Researcher: The surface this nanobody covers is a mostly helical patch, with hydrophobic side chains beside acidic ones, on a chorismate mutase domain-containing protein from Candidatus Nanohaloarchaea.

The target sequence is MDIEEARRDIDQANKNIVSDVRDRMDAVLEIADRKGREDAEIRDREREEEVKQQFEDLYESKKLPPERGREMAELLIETAVDVQEEVLDR

The starting nanobody is EVQLVESGGGLVQAGESLRLSCAASGSTFDASFMGWYRQPPGKQREGVAAIFSFGFEYYAESVKGRFAISKANAKNTVYLQMNSLRPEDTAVYYCKVKVGEEGYWGQGTQVTVSS

Modelled complex:
Amino acid sequence: MDIEEARRDIDQANKNIVSDVRDRMDAVLEIADRKGREDAEIRDREREEEVKQQFEDLYESKKLPPERGREMAELLIETAVDVQEEVLDR
Amino acid sequence: EVQLVESGGGLVQAGESLRLSCAASGSTFDASFMGWYRQPPGKQREGVAAIFSFGFEYYAESVKGRFAISKANAKNTVYLQMNSLRPEDTAVYYCKVKVGEEGYWGQGTQVTVSS
């Protein structure tokens, strides 16, 4: 496999990652829409810690640096919070 | 300062369509967020649809597949296309635009959907 092939593989992986980030966002917003009728709280610090731990474990399961998995989860959580705060008028 | 003017409301029959417009005046701006909200009779204002400057679109579950938000950047205008209207969609519809940290609201336009 030459460098150009490897770069195309990276490009495809990037597209897949972003597609999954979008799917995650859609799911988060569906939950927030339902909770908005019953519970107004956007942030759930205990749930956020569970997600950070989940990503740490998932990274480790793929032999990736677990600390970076926790950082990835933080980014995804904050991305979702930013959008939720705007659409829920909070 | 930004002023917002909604238009396109009115009285329609169930199943019909309406298109709401929200035009910004005063100055050209780079809004990070543009959204539509509605206040049904006797209820709290609720989010309907939104579009972020980066293209993300949000729709409330009750309107998915029937409503579409869009914007015309050259006109500083955001639109809400409302198809297959139902009596439950009856509300005053408000436009909101956010520039930096400042949010601006329109005065509202009445949409009434009869039987």
């Amino acid at each position: 496999m030459d460098i150009e092939e490897a770069r195309r593989d990276i490009d495809q992986a990037n597209k897949n990652i972003v597609s999954d980030v979008r799917d995650r966002m859609d799911a988060v917003l569906e939950i927030a829409d339902r909770k908005g009728r019953e519970d107004a709280e956007i942030r759930d610090r205990e749930r956020e810690e569970e997600v950070k731990q989940q990503f740490e474990d998932l990274y480790e399961s793929k032999k990736l640096p677990p600390e970076r998995g926790r950082e990835m989860a933080e980014l995804l959580i904050e991305t979702a919070v930013d959008v939720q705060e705007e659409v829920l008028d909070r | 300062e930004v002023q917002l003017v909604e238009s396109g409301g009115g009285l329609v029959q169930a199943g019909e369509s309406l298109r709401l417009s929200c035009a910004a005046s005063g100055s050209t701006f780079d809004a990070s967020f543009m959204g539509w909200y509605r206040q049904p009779p006797g209820k709290q204002r609720e989010g309907v649809a939104a579009i972020f400057s980066f293209g993300f679109e949000y729709y409330a579950e009750s309107v998915k597949g029937r409503f579409a938000i869009s914007k015309a950047n050259a006109k500083n205008t955001v639109y809400l296309q409302m198809n297959s209207l139902r009596p439950e969609d009856t509300a005053v519809y408000y436009c909101k635009v956010k520039v930096g940290e400042e949010g601006y609201w329109g005065q509202g336009t009445q949409v009434t959907v009869s039987s």

How do they meet?

Modeller: Every structure and outcome here is a computed prediction, untested by experiment. Numbering runs sequentially along each chain, without an antibody scheme. The binder's F33 in CDR1 and F52 and Y58 in CDR2 gather around target V87, while binder F56 covers target M25 and L29. In CDR3, K96 and K98 pair with target acids.

Researcher: What does the binder mutant F56→M/E57→W/K96→H/K98→H do?

Modeller: F56 lies against target R22, M25 and L29, and E57 has no stable contact. K96 and K98 form salt bridges to target D89 and E86, respectively. Predicted binding is reduced, and the mutant cannot be placed reliably. Histidine is mostly neutral, so lost charge pairing may contribute.

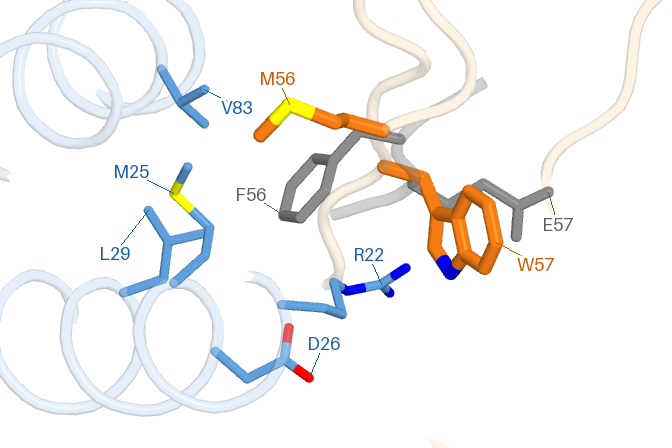
F56→M/E57→W overlaid on the earlier pose near target R22, M25 and L29, with old side chains gray, new ones orange and target residues blue. Here and below, any dashes link polar atoms that lie close in one sampled model; only those that persist from model to model count as bonds in the text.

Researcher: And F52→W/F56→E/K96→H/K98→Q?

Modeller: Besides F56 and the two lysines, this changes F52, which rests on target V83, E86 and V87. The mutant is predicted to bind more weakly, with no clear docking geometry. Plausibly, glutamate suits the hydrophobic patch poorly, and the target's acids miss their positive partners.

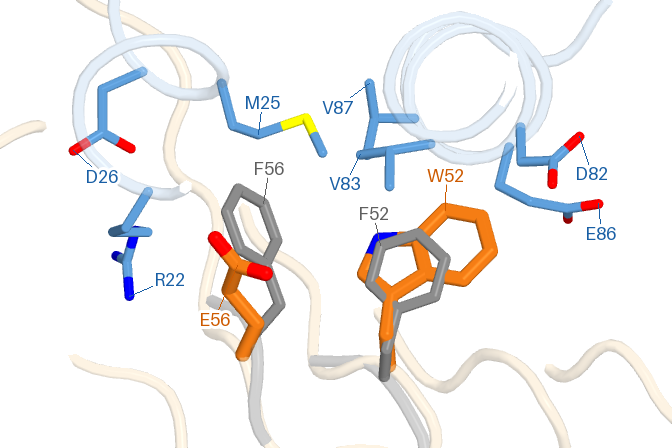
F52→W/F56→E overlaid on the earlier pose near target M25, V83 and V87.

Researcher: What about F33→V/F52→L/F54→W/Y58→D?

Modeller: F33 and F52 both touch target E86 and V87, Y58 touches V87, and F54 has no regular partner. The modelled interface deteriorates, leaving the new contacts uncertain. Removing the rings around that valine probably leaves it less well covered.

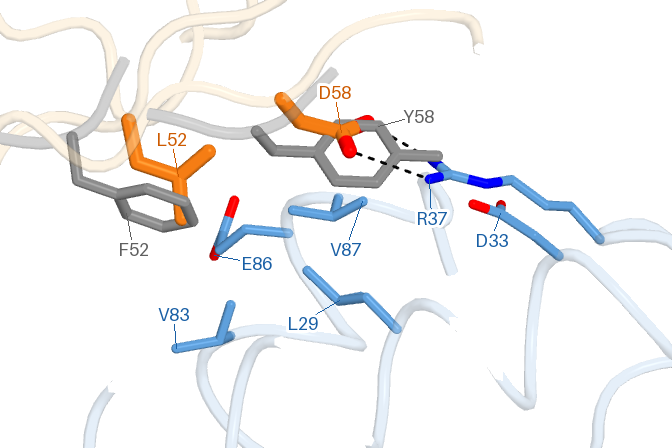
F52→L/Y58→D beside target L29, D33, V83 and V87.

Researcher: Still from the starting design, how does T28→S/F29→S/F56→Y/G103→T fare?

Modeller: Of these, only F56 steadily touches the target, at R22, M25 and L29. Predicted binding is improved, and this becomes the running best. Y56 keeps those contacts, reaches target V83 and hydrogen-bonds to target D26. Binder Y37 and K96 also gain hydrogen bonds to the target backbone, at V87 and E86 respectively. The added hydroxyl may explain the gain, although the other edits, still out of contact, could act indirectly.

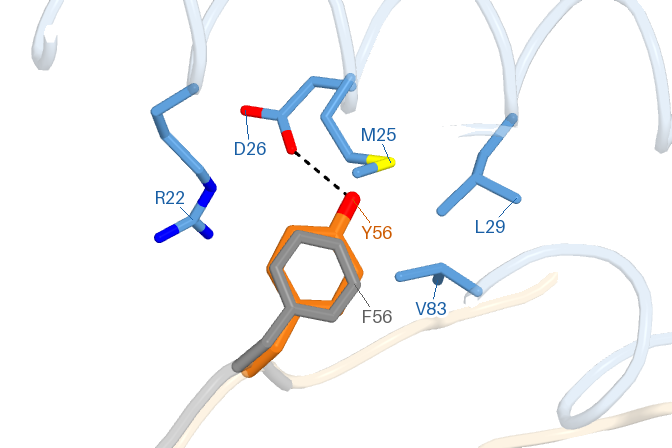
F56→Y among target R22, M25, D26, L29 and V83.

Researcher: What happens with Y56→K/Y58→L?

Modeller: Y56 has the contacts just described, while Y58 now lies on target L29 and V87 and hydrogen-bonds to target D33. The pair is predicted to be very harmful, and no dependable pose emerges. Leucine cannot make that side-chain hydrogen bond, and lysine brings positive charge near target R22; either could matter.

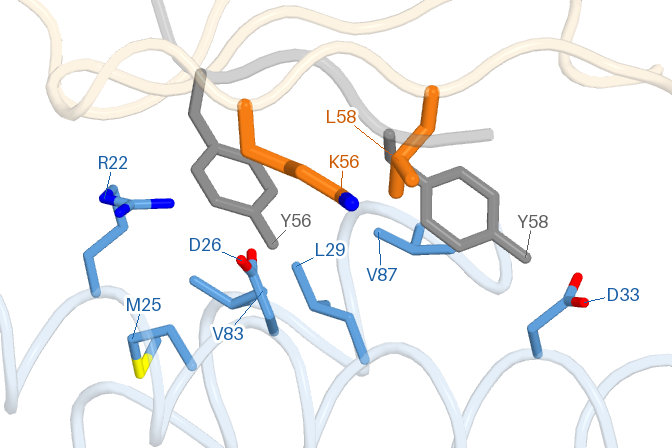
Y56→K/Y58→L beside target R22, D26, L29 and D33.

Researcher: And F33→L/K98→R?

Modeller: F33 sits against target E86 and V87, and K98 forms a salt bridge with that same glutamate. Predicted binding is sharply reduced, with the binder's placement unresolved. Arginine preserves the charge, so losing the flat ring seems the likelier cause, but this mutant does not separate them.

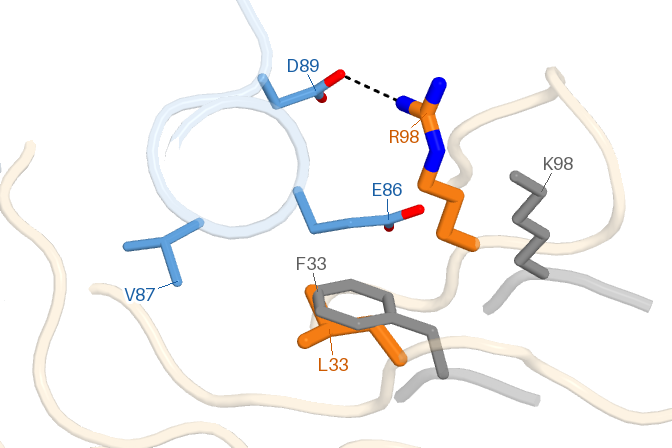
F33→L/K98→R near target E86, V87 and D89.

Researcher: How about F52→Y/Y56→W/Y58→Q/K96→N?

Modeller: Together, the three rings cover target M25, L29, V83 and V87, while K96 bonds to the backbone of target E86. The modelled interface deteriorates severely, and its contacts cannot be trusted. Larger side chains at 52 and 56 might crowd the surface, while the amides might give up packing and reach.

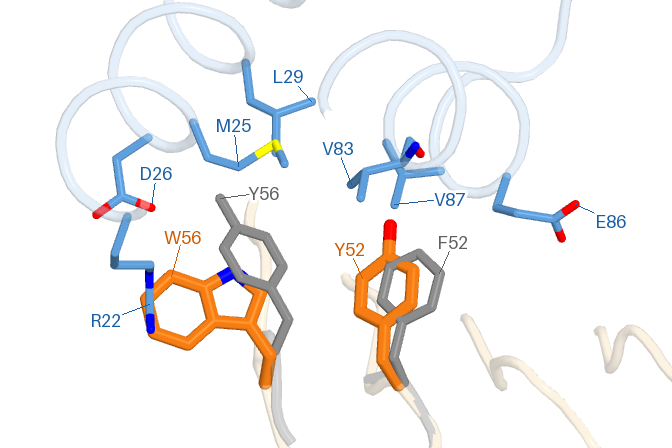
F52→Y/Y56→W overlaid on the earlier pose near target M25, L29, V83 and V87.

Researcher: What does D30→P/Y56→L do?

Modeller: D30 in CDR1 has no lasting contact; Y56 touches target R22, M25, L29 and V83 and bonds to D26. This mutant is predicted to bind much more tightly and becomes the running best. L56 keeps target M25, L29 and V83 but gives up R22 and D26, so that hydrogen bond is dispensable. Binder Y58 gains packing against target D33, as does binder K96 against target D89. Leucine may fit the hydrophobic patch more neatly, and P30, though out of contact, may stiffen its loop. The credit cannot be divided.

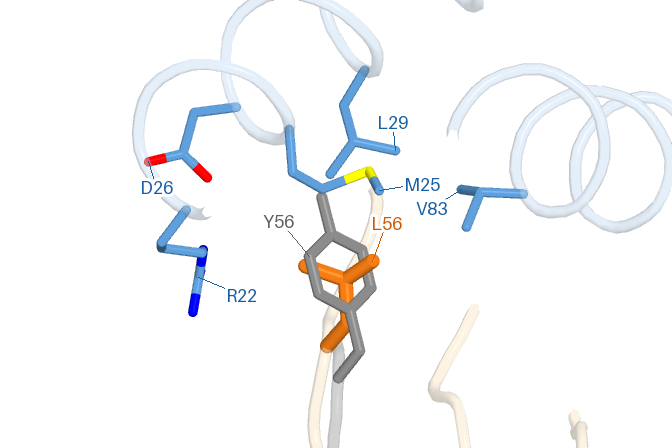
Y56→L among target R22, M25, D26, L29 and V83.

Researcher: And F52→N/L56→Q?

Modeller: F52 covers target V83, E86 and V87, and L56 covers target M25, L29 and V83. These edits are predicted to diminish binding greatly, with no settled pose. Polar amides are probably poor partners for those nonpolar side chains, since burying them costs hydrogen bonds to water.

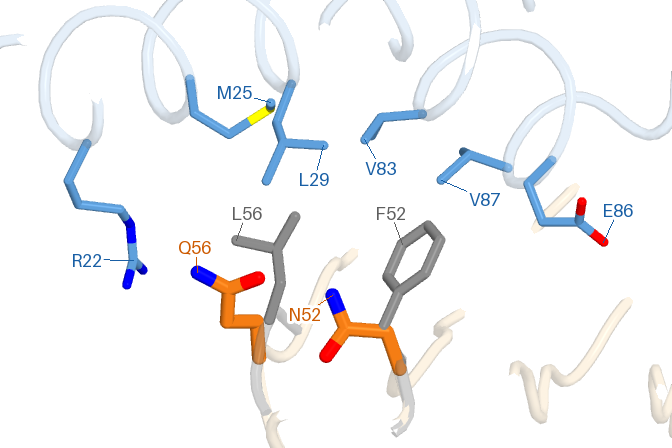
F52→N/L56→Q overlaid on the earlier pose near target M25, L29, V83 and V87.

Researcher: What about F54→Y/K98→R?

Modeller: F54 in CDR2 makes no consistent contact, while K98 leans on target E86 and pairs with its charge. The modelled interface improves, making this the running best. Y54 just grazes target V83, R98 retains both interactions with E86, and binder K96 loses its packing against target D89. These contacts do not clearly explain the gain. Arginine is evidently acceptable here, which points further toward F33→L as the problem in the earlier pair.

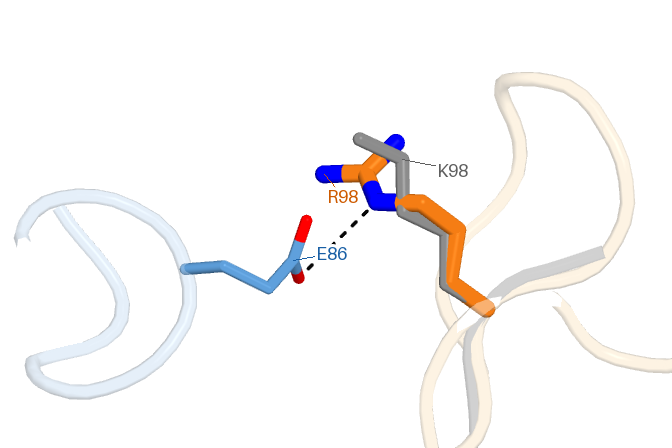
K98→R beside target E86.

Researcher: How does F52→R/Y58→D fare?

Modeller: Both rings touch target V87, and Y58 also bonds to target D33. Predicted binding is greatly reduced, and no reliable arrangement appears. Charges probably sit badly against the valine, and aspartate could be repelled by D33.

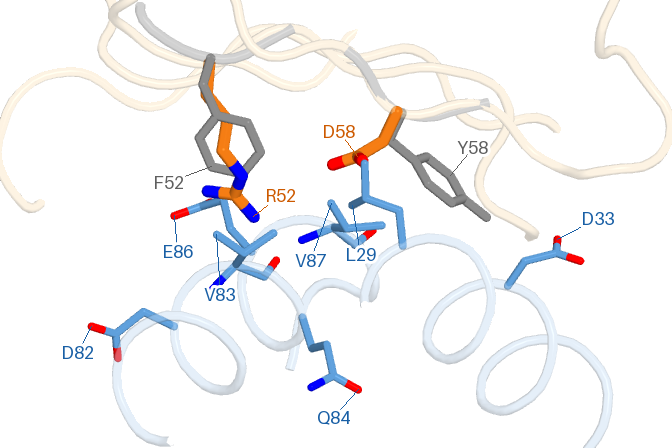
F52→R/Y58→D overlaid on the earlier pose near target D33, V83, E86 and V87.

Researcher: And F52→E/Y54→L/L56→G/R98→M?

Modeller: F52, L56 and, faintly, Y54 meet target V83, while R98 pairs with target E86. The combination is predicted to be very harmful, leaving the contacts undefined. Likely reasons are that glycine offers no side chain to pack, and that E86 gains an acidic neighbour while losing a basic one.

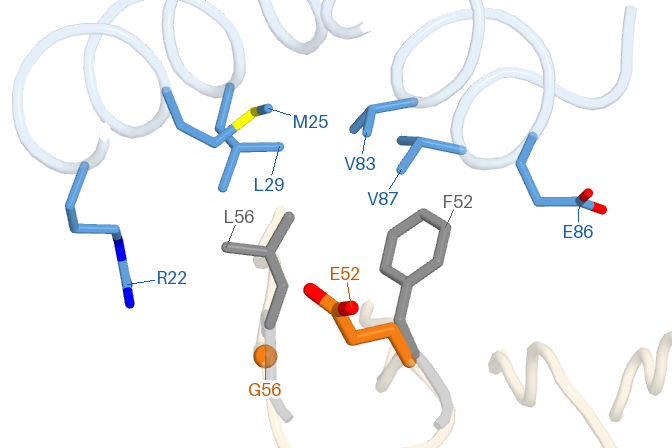
F52→E/L56→G overlaid on the earlier pose near target M25, L29, V83 and E86.

Researcher: What happens with F33→N/F52→W/Y54→F/R98→L?

Modeller: F33, F52 and R98 all press against target E86, and Y54 brushes target V83. The mutant is predicted to bind far more weakly, without a convincing pose. Phenylalanine at 54 is present in earlier running bests, so suspicion falls on the lost ring, the bulkier tryptophan or the lost salt bridge.

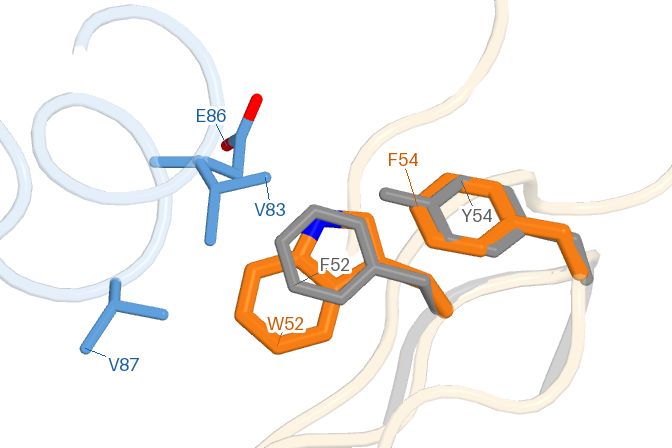
F52→W/Y54→F overlaid on the earlier pose near target V83, E86 and V87.

Researcher: How about L56→V/Y58→I?

Modeller: L56 rests on target M25, L29 and V83, and Y58 on target L29, D33 and V87. The modelled interface deteriorates sharply, and the docking becomes uncertain. Hydrophobicity alone seems insufficient: these shorter, beta-branched side chains may lack reach, and isoleucine has no hydroxyl for D33.

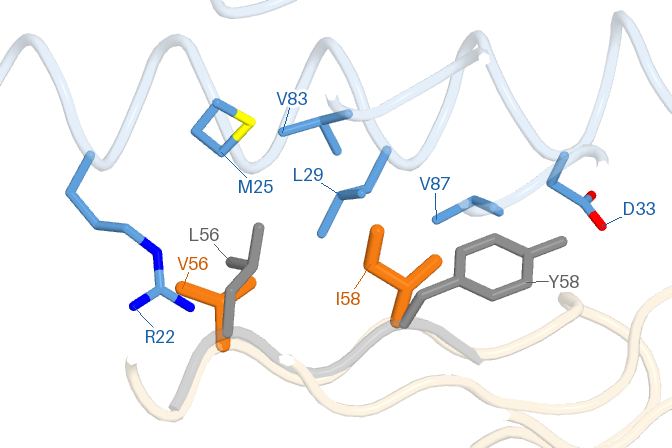
L56→V/Y58→I overlaid on the earlier pose near target M25, L29, D33 and V87.

Researcher: What does F33→N/E57→Y do?

Modeller: F33 lies on target E86 and V87, while E57 now skims target L29. The edits are predicted to diminish binding strongly, and new contacts cannot be assigned. Losing F33's packing would fit the other mutants at that position, though E57→Y may contribute.

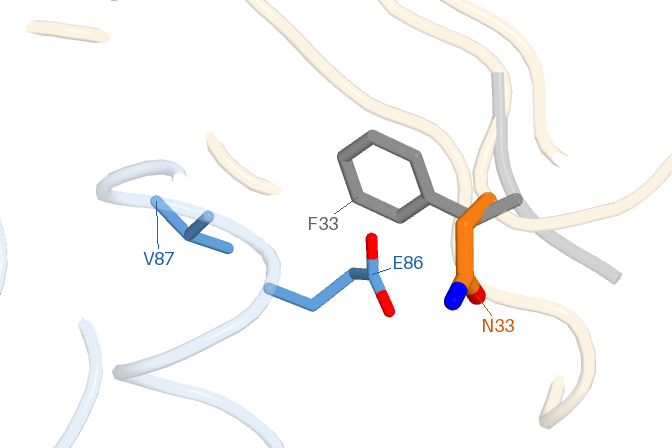
F33→N overlaid on the earlier pose near target E86 and V87.

Researcher: And F33→R/F52→D/Y54→T/Y58→H?

Modeller: F33, F52 and Y58 surround target V87, with Y54 at the edge of target V83. Predicted binding is much reduced, with no trustworthy placement. Charged and polar replacements probably dismantle the hydrophobic cover over both valines.

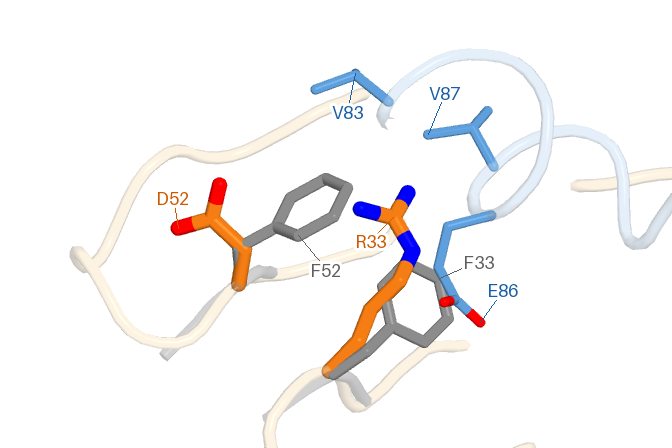
F33→R/F52→D overlaid on the earlier pose near target V83, E86 and V87.

Researcher: Which design is best overall?

Modeller: It carries T28→S/F29→S/D30→P/F54→Y/F56→L/K98→R/G103→T and is predicted to bind far more tightly than the start, with a confidently modelled interface.

Its sequence is EVQLVESGGGLVQAGESLRLSCAASGSSSPASFMGWYRQPPGKQREGVAAIFSYGLEYYAESVKGRFAISKANAKNTVYLQMNSLRPEDTAVYYCKVRVGEETYWGQGTQVTVSS

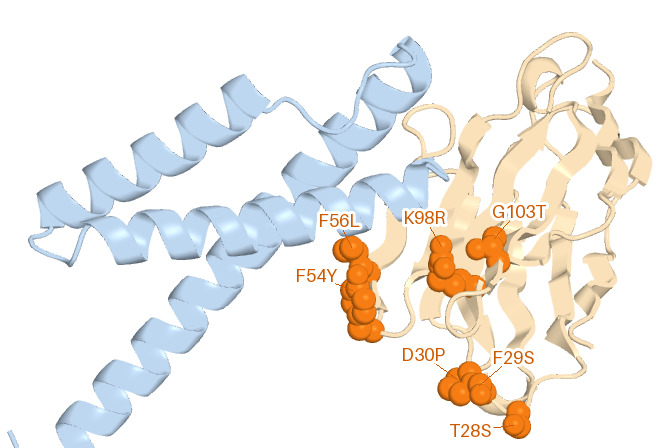
The final complex, with the target pale blue, the binder pale orange and side chains that differ from the start as orange spheres.

Researcher: What does this target want from a binder?

Modeller: The predictions favor phenylalanines at binder positions 33 and 52 against target E86 and V87, and tyrosine at 58 to cover target L29 and V87 while bonding to D33. Binder position 56 suits a side chain that packs well on target M25, L29 and V83: leucine is in the best design, with tyrosine and phenylalanine also accommodated.

Around that core, they favor positive charge, with binder K96 and R98 pairing with target E86, and K96 also with D89. The binder's framework contributes too: Y37 bonds to the target backbone, Y37 and W105 rest on target D89, and R45 and K64 form salt bridges to target D89 and E30, respectively.

Every mutant combines edits, so rules for single positions remain inferences. With that caution, the predictions favor keeping the rings at binder 33, 52 and 58, and avoiding charges or amides at 33, 52, 56 and 58, extra bulk at 52, very short side chains at 56, and neutral residues at 96 and 98.